# Reshaping a nanobody against lipid-A-disaccharide synthase

A tryptophan, the only one in the target sequence, sits beside a methionine in a helical part of the site, offering a broad ring for a binder to rest against. The target is lipid-A-disaccharide synthase from Bacillota, possibly a single domain of it, and the binder is a 118-residue nanobody (VHH).

Target sequence: MKKVSILLVGGIRDEKAAKIIQNLKSGLSQREINADVQFVNTYKTQDLSIFEDKMDMVVTAGTAAIQTKLPVIQGLCLLYPWMGMDKLYQDIEKNIK

Starting nanobody: ELQLVESGGGLVQAGGSLTVSCAASGFTFSNYDLGWSRQAPGKERELVAYITTGSTAIYEDTVKGRFTISRDNAKNTLYLQMNSLKPEDTAMYYCARFTLGKTLDIYWGQGTQVTVSG

Structure prediction before any mutation:
């Protein structure tokens, strides 16, 4: 099982982020990927530099202005899964080192 | 200046129909994915319909088959045709513009109220 570390970034409530993390980790596990996910609330911080040496990629959920060295993957479907999750999983897979 | 202005909301009886519109200005309309969201009192805003630049429509399950999203790129206008309306469809309806790429950015209009009685 491949391991990845994902920084989930968005202007969303902590309780909603927790549910999104559970769903994301479950979907990736079905693809043989073990994800460690940390959430950054952009209402609380906009500086991602302390994560850039620790994390493999950023996945966005909701509106966020993001400046980072990390690969950034848009994750609108995390808010609205009925739009389809497959592209998000494929984009994550492409950014695994 | 970027603007999304919704109109066409109102009071309608259950089982009825209503079309809401969104007039857009200040950006190249045809280059953006668009959508309709709604927010009922005491609830979170939820996206219910989404339309791509290529006019492919995608719907949330509870509105699928009843709502039709469409865009007229010549008029810079987004539409939501709502049929078979239910009291649970009562909400403020917002037009949305999506920027999809390295950053996810959603711009919301000010909304138009739809109230379904009965």
């Amino acid at each position: 099982m491949k391991k990845v570390s994902i920084l989930l970034v968005g202007g969303i409530r902590d309780e909603k982020a927790a549910k999104i993390i559970q769903n994301l980790k479950s979907g990736l596990s079905q693809r043989e990927i073990n994800a460690d996910v940390q959430f950054v609330n952009t209402y609380k911080t906009q500086d991602l530099s302390i994560f850039e040496d620790k994390m493999d990629m950023v996945v966005t959920a909701g509106t966020a202005a993001i400046q980072t060295k990390l690969p950034v993957i848009q994750g609108l479907c995390l808010l609205y899964p009925w739009m389809g999750m497959d592209k998000l999983y494929q984009d994550i897979e492409k950014n695994i080192k | 200046e970027l603007q999304l202005v919704e109109s066409g909301g109102g009071l309608v009886q259950a089982g009825g129909s209503l079309t809401v519109s969104c007039a857009a200005s200040g950006f190249t309309f045809s280059n953006y994915d668009l959508g309709w969201s709604r927010q009922a009192p005491g609830k979170e805003r939820e996206l219910v319909a989404y339309i791509t630049t290529g006019s492919t429509a995608i719907y949330e399950d509870t509105v699928k088959g009843r709502f039709t999203i469409s865009r007229d790129n010549a008029k810079n206008t987004l539409y939501l045709q709502m049929n078979s309306l239910k009291p649970e469809d009562t909400a403020m309806y917002y037009c949305a513009r999506f920027t999809l790429g390295k950053t996810l950015d959603i711009y919301w209009g000010q909304g138009t109220q739809v109230t379904v009685s009965g």

Every structure and every effect on binding described here comes from computation, not experiment. Numbering runs sequentially along each chain and follows no antibody scheme. All changes are in the binder, and each variant is built on and compared with the working design, the best one so far.

## 1. I58W, F98I, L104T

With I58W, F98I and L104T installed, the nanobody is predicted to be an inferior binder. CDR2 gains a bulky ring at 58, while CDR3 loses a ring at 98 and becomes smaller and more polar at 104. Neither this variant nor the start can be placed reliably on the target, so contacts cannot explain the result. The start remains the working design.

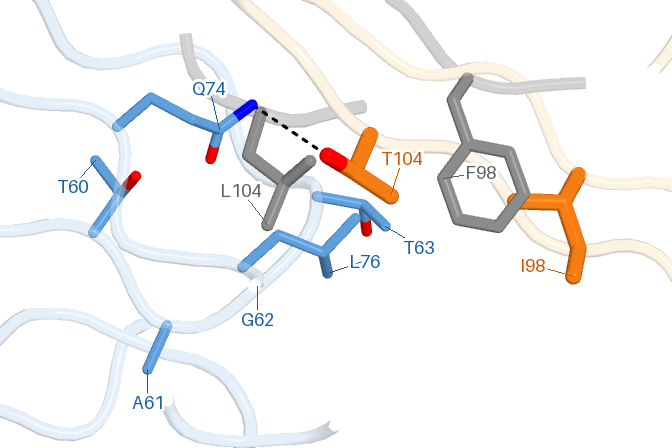
L104T and F98I near target T63, Q74 and L76, with old side chains in gray, new ones in orange and target residues in blue. In every panel, a dashed line is a polar contact in that particular model; the text follows the consensus of the predictions, so the two can differ.

## 2. Y50W, G101T, D105N

Y50W, G101T and D105N against the working design: predicted worse. The aromatic at CDR2 position 50 grows, and CDR3 gives up a flexible glycine and a negative charge. The binding geometry is still uncertain, leaving no structural explanation, and none of the changes is kept.

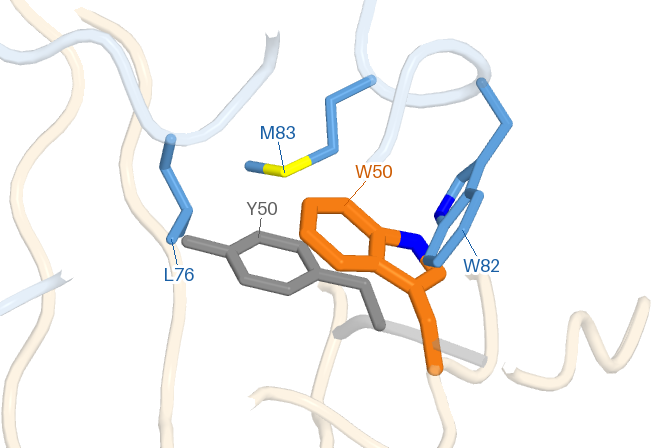
Y50W with target L76, W82 and M83.

## 3. I58L

The I58L variant's affinity is estimated to be higher than that of the working design. The nanobody now takes a well-defined position, with L58 of CDR2 resting against target W82 and M83.

Leucine matches isoleucine in size and is similarly hydrophobic, but branches one carbon farther from the backbone. That shape may fit better against the tryptophan ring and the pliable methionine, although there are no trustworthy I58 contacts to compare. I58L is carried forward.

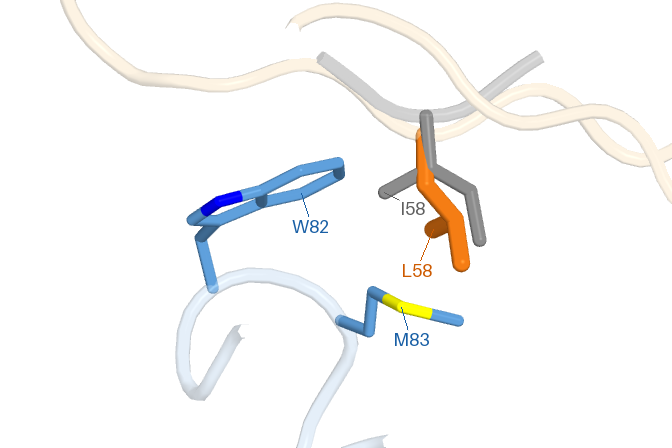
I58L with target W82 and M83.

## 4. Y50W, D105Q

Carrying Y50W and D105Q, the nanobody is expected to be a far poorer binder. In the working design, Y50 lies against target L76, W82 and M83, while D105 in CDR3 only grazes target T63. The variant has no dependable placement. Tryptophan may crowd the hydrophobic patch, but its effect cannot be separated from that of D105Q. Both are dropped.

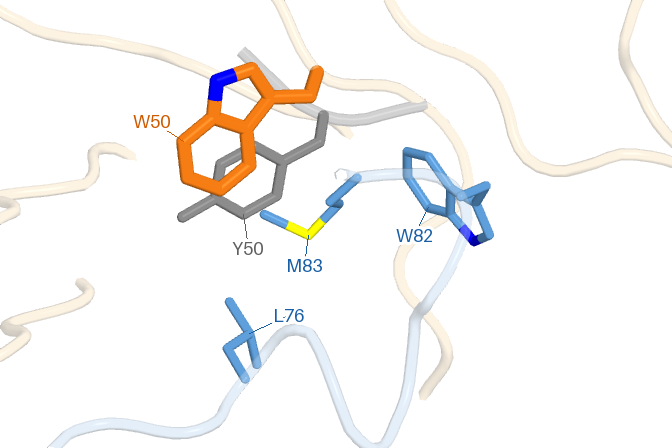
Y50W beside target L76, W82 and M83.

## 5. Y50E, Y59H

Y50E and Y59H against the working design: computed to be far worse. Binder Y50 covers target L76, W82 and M83, whereas Y59, also in CDR2, just brushes W82. After the changes, the model no longer settles on a binding mode. Glutamate is the likelier culprit, since burying a charge among nonpolar groups costs it its surrounding water, but neither change is tested alone. Neither is kept.

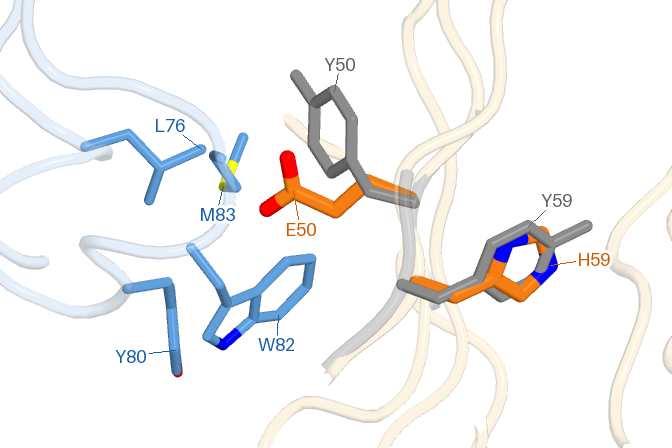
Y50E and Y59H laid onto the working design's pose, with target L76, Y80, W82 and M83.

## 6. Y59W, L104W

The Y59W, L104W variant's affinity is estimated to be lower than that of the working design. Binder position 59 stays at the fringe of target W82 despite its larger ring.

In CDR3, L104 sits against target G62, Q74 and L76 and shares a backbone-to-backbone hydrogen bond with A64. W104 instead meets target T60, G62, T63 and Q74 and hydrogen-bonds to the backbone of G62. These new contacts may not repay the loss of the nonpolar L76 contact and the A64 bond. The working design stands.

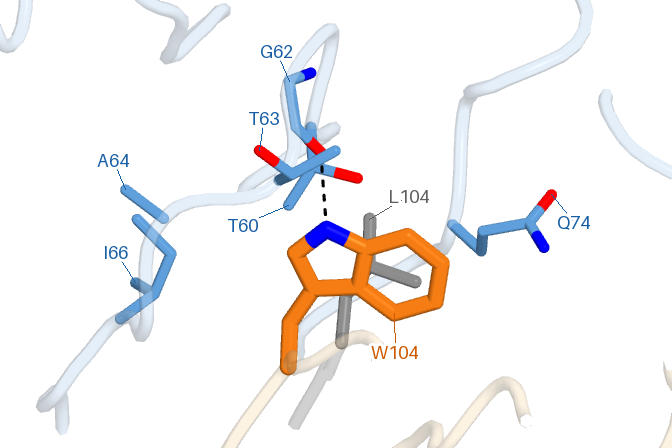
L104W with the old binder laid onto the new pose, showing target T60, G62, T63, A64 and Q74.

## 7. Y50R

With Y50R installed, the nanobody is predicted to bind far more weakly. The ring that meets target L76, W82 and M83 is gone, and the complex becomes uncertain. This single change shows that position 50 matters in itself. Arginine is long but flexible and charged, and probably cannot stand in for a ring on this greasy surface. Tyrosine stays.

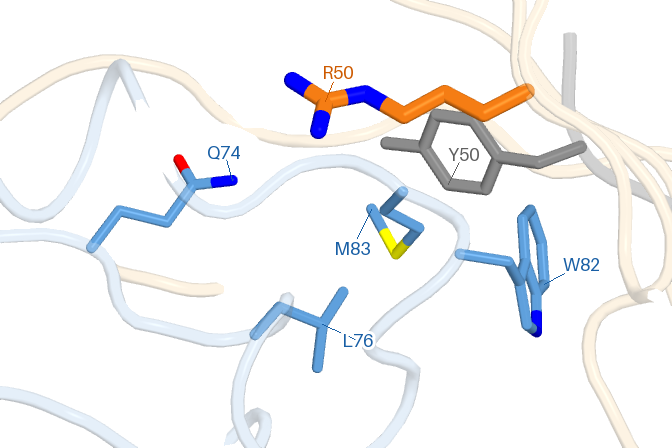
Y50R with target Q74, L76, W82 and M83.

## 8. Y50F, K102L, L104H

Y50F, K102L and L104H against the working design: modelled as far worse. Position 50 loses its hydroxyl, and CDR3 loses a lysine that only skims target T60, I66 and V72. A polar histidine replaces the leucine lying on target G62, Q74 and L76. No credible arrangement emerges, so the loss cannot be assigned to any one change, and the set is discarded.

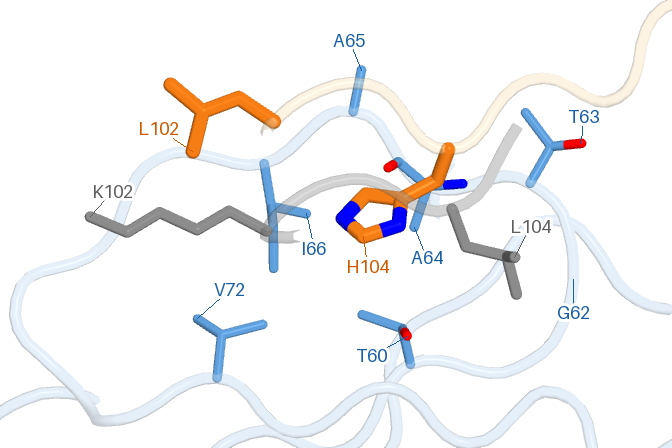
L104H and K102L laid onto the working design's pose, with target T60, G62, A64, I66 and V72.

## 9. L100F, K102R

Estimated affinity for the L100F, K102R variant is higher than for the working design. Where K102 makes only glancing contacts, R102 lies along target V72 and hydrogen-bonds to the backbone of T68 and L70, while its own backbone bonds to target Q74. Arginine's flat guanidinium group suits exposed carbonyls because it can donate hydrogen bonds in several directions.

Elsewhere in CDR3, the backbones of G101 and L104 gain bonds to target Q74, and I106 settles against target T63. F100 only brushes target Q74 and L76, where L100 rests firmly on Q74. The contacts point toward arginine, though this pair does not isolate it. Both changes join the working design.

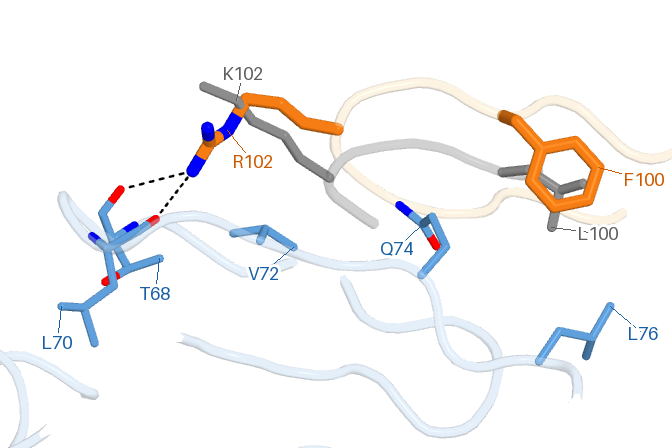
K102R and L100F with target T68, L70, V72, Q74 and L76.

## 10. L58W, L104N

With L58W and L104N in place, the nanobody is expected to be a far inferior binder. L58 fits against target W82 and M83, and L104 now lies on target G62, T63 and L76. The variant cannot be positioned with confidence. Excess bulk at 58, lost hydrophobic surface at 104, or both could be responsible. The leucines are retained.

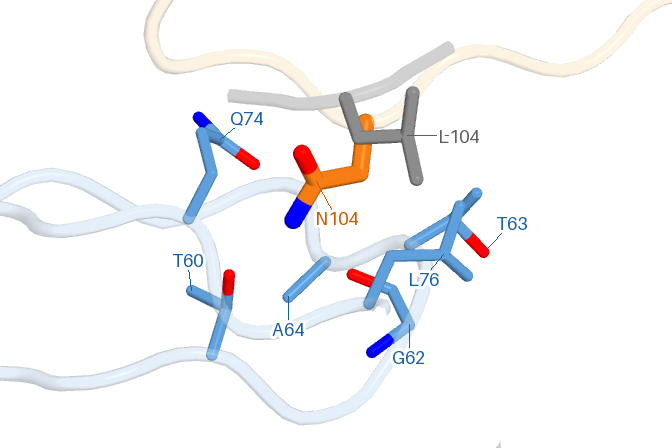
L104N laid onto the working design's pose, with target G62, T63, Q74 and L76.

## 11. F98M, R102I, T103M

F98M, R102I and T103M against the working design: predicted far worse. Beforehand, binder F98 contacts target L76, and binder T103 contacts target A64. Afterward, the binding mode is unresolved. Isoleucine's side chain cannot reproduce arginine's bonds to the backbone of target T68 and L70, a plausible cost, though either methionine may add to it. Nothing is carried forward.

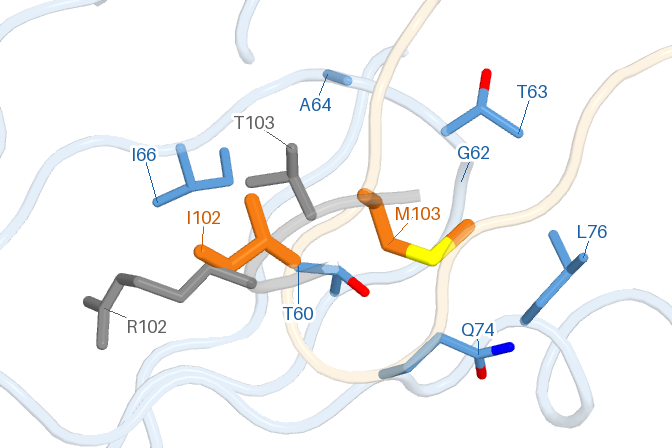
T103M and R102I with target T63, A64, I66 and Q74.

## 12. Y50F, F98Y, T103Y

The Y50F, F98Y, T103Y variant's affinity is estimated to exceed that of the working design. F50 keeps the contacts with target W82 and M83, and Y98 keeps the one with target L76.

The visible difference is at binder position 103. Threonine rests on target A64, whereas the longer tyrosine reaches A65, I66 and V72 and hydrogen-bonds to the backbone of I66. A ring with a polar tip seems well matched to nonpolar side chains beside accessible backbone, but the gain belongs to the changes as a group. All three are adopted.

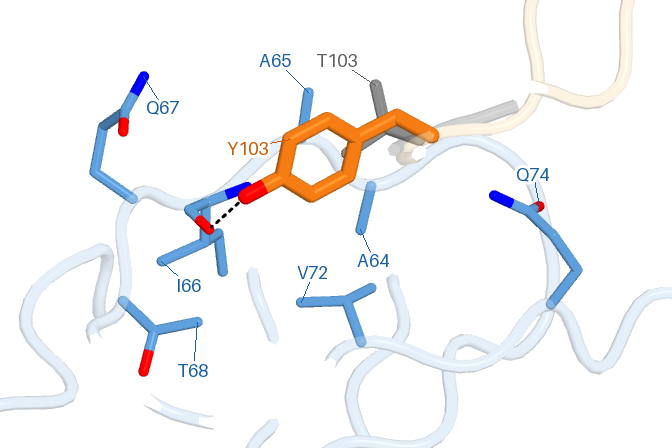
T103Y with target A64, A65, I66 and V72.

## 13. F50Y

With F50Y installed, the nanobody is predicted to be a much weaker binder. Restoring the hydroxyl to the ring that faces target W82 and M83 leaves no reliable model of the complex.

Tyrosine is accommodated here in variants 3 and 9, so the penalty appears to depend on context. Perhaps with binder Y98 and Y103 present, the hydroxyl has less room or less access to water, but the contacts do not show why. F50 stays.

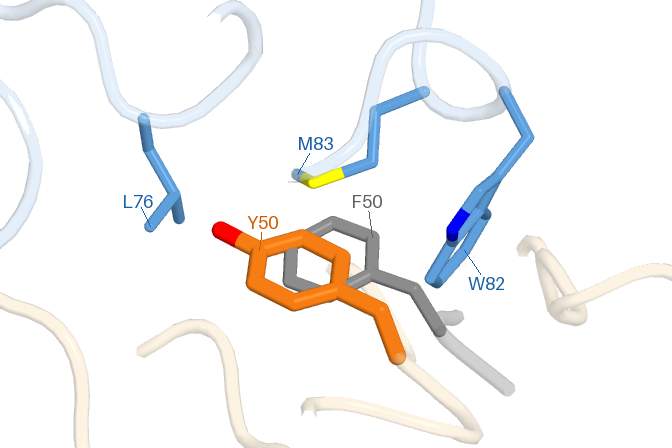
F50Y with target L76, W82 and M83.

## 14. R102L

R102L against the working design: computed to be far worse. Arginine's hydrogen bonds to target T68, L70 and Q74 and its contact with V72 give way to a faint touch on Q74.

The damage spreads. Binder G101 loses its backbone bond to target Q74, binder Y103 leaves target V72, and even framework L47 loses its backbone bond to target Y80. Coming from a single change, this suggests that R102 anchors CDR3 and helps orient the whole nanobody. Arginine is kept.

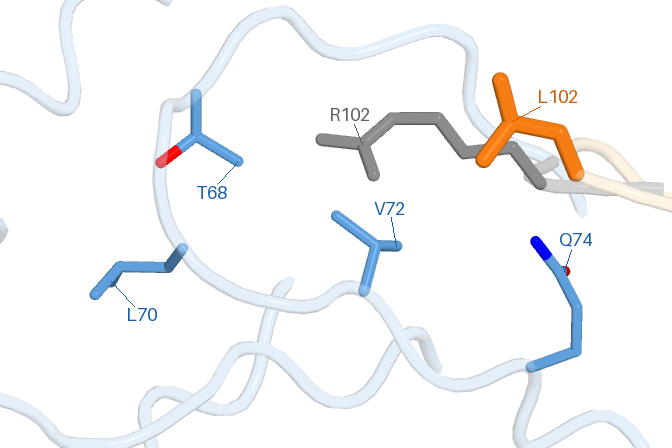
R102L with target T68, L70, V72 and Q74.

## 15. Y98W, F100I, R102G

The Y98W, F100I, R102G variant's affinity is estimated to fall far below that of the working design. Binder Y98 and F100 both lean on target L76 at this stage, and the changes enlarge one ring and remove the other. Glycine strips away the arginine side chain and can loosen the loop. No convincing complex results. Losing arginine may be enough, given variant 14, and all three changes are dropped.

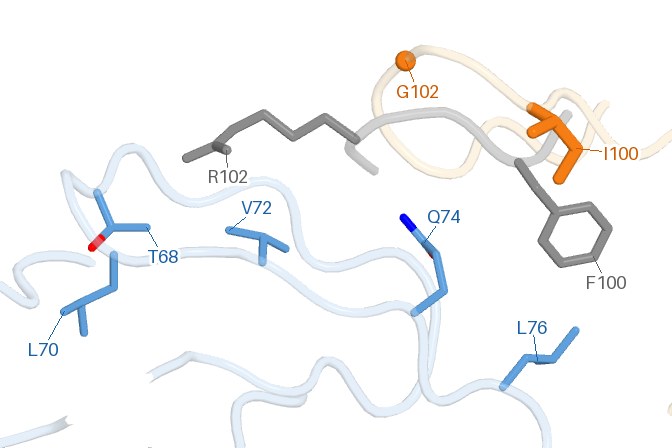
R102G and F100I laid onto the working design's pose, with target T68, L70, V72, Q74 and L76.

## 16. Y103D, L104I

Carrying Y103D and L104I, the nanobody is expected to bind far less well. Aspartate puts a short, charged group where tyrosine spans target A65, I66 and V72. Isoleucine moves a branch next to the stretch of binder backbone that bonds to target Q74. Either could unsettle CDR3, but the variant's placement is too uncertain to say which. The working design is unchanged.

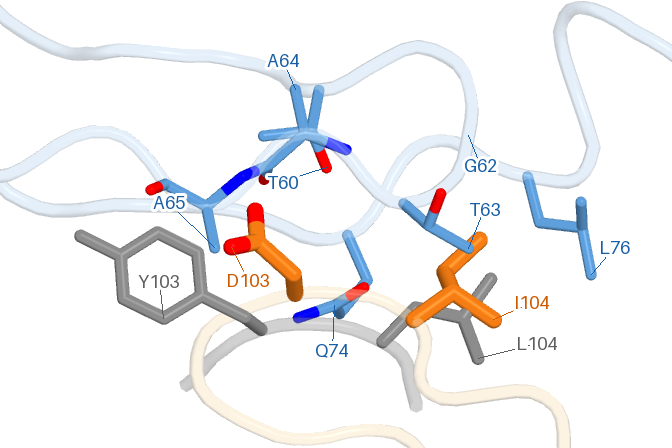
L104I and Y103D laid onto the working design's pose, with target G62, T63, A65, Q74 and L76.

## 17. L58Y, R102Y, Y103T

L58Y, R102Y and Y103T against the working design: modelled as far worse. The changes disturb both ends of the interface, replacing the leucine on target W82 and M83, the arginine bonded to target T68 and L70, and the tyrosine on target I66. With no clear binding mode, their costs cannot be told apart. The variant is set aside.

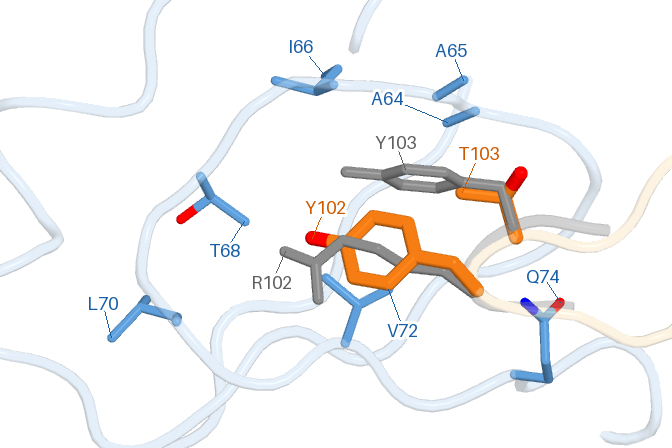
R102Y and Y103T laid onto the working design's pose, with target I66, T68, L70 and V72.

## 18. L58Y

The L58Y variant's affinity is estimated to be far lower than that of the working design. Leucine nestles against target W82 and M83, and tyrosine alone is enough to leave the complex ill-defined. The space probably suits a compact aliphatic group better than a large ring, which also fits the losses in both variants containing W58. L58 is retained.

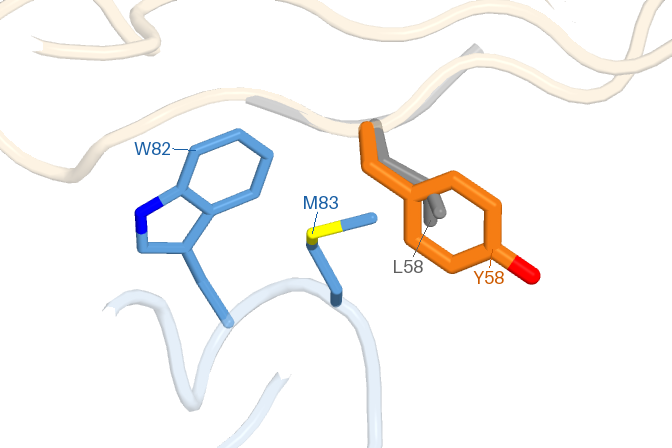
L58Y laid onto the working design's pose, with target W82 and M83.

## The final design

The best design overall is variant 12, which carries Y50F, I58L, F98Y, L100F, K102R and T103Y. It is predicted to bind far better than the start, and its interface is modelled with confidence.

Final sequence: ELQLVESGGGLVQAGGSLTVSCAASGFTFSNYDLGWSRQAPGKERELVAFITTGSTALYEDTVKGRFTISRDNAKNTLYLQMNSLKPEDTAMYYCARYTFGRYLDIYWGQGTQVTVSG

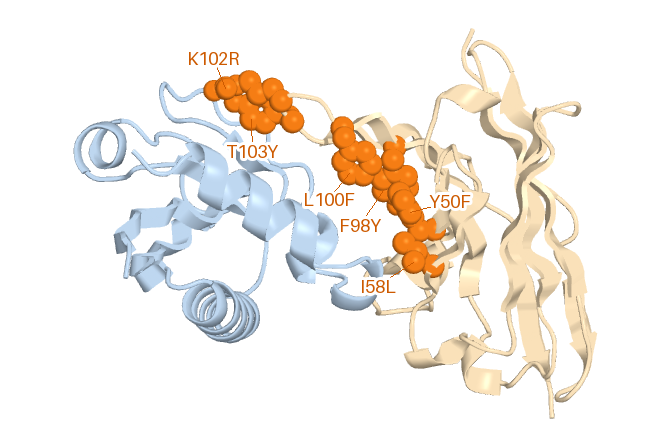
The whole final complex, with the target in pale blue, the binder in pale orange and side chains that differ from the start as orange spheres.

## What this target wants

At target W82 and M83, the predictions favor closely fitting nonpolar side chains: phenylalanine at binder position 50 and leucine at 58. The framework supports them, with E60 against target W82, and L47 against target Y80, W82 and M83 while its backbone bonds to Y80.

In CDR3, the predictions favor arginine at 102 to reach the backbone of target T68 and L70. The best design also places Y103 across target A65, I66 and V72, gathers Y98, F100 and L104 around target L76, and rests I106 on target T63, although none of these is tested alone. The backbones of binder residues 101, 102 and 104 bond to target Q74, so the shape of the loop probably matters along with its side chains.

The clearest things to avoid are arginine at 50, tyrosine at 50 in the final background, tyrosine at 58 and leucine at 102. Combined changes also caution against glutamate or tryptophan at 50, tryptophan at 58, other departures from R102, short polar residues at 103 and replacement of L104. Overall, the predictions favor a snug hydrophobic fit on the target's helical patch, paired with a CDR3 that hydrogen-bonds to the neighboring loop and strand.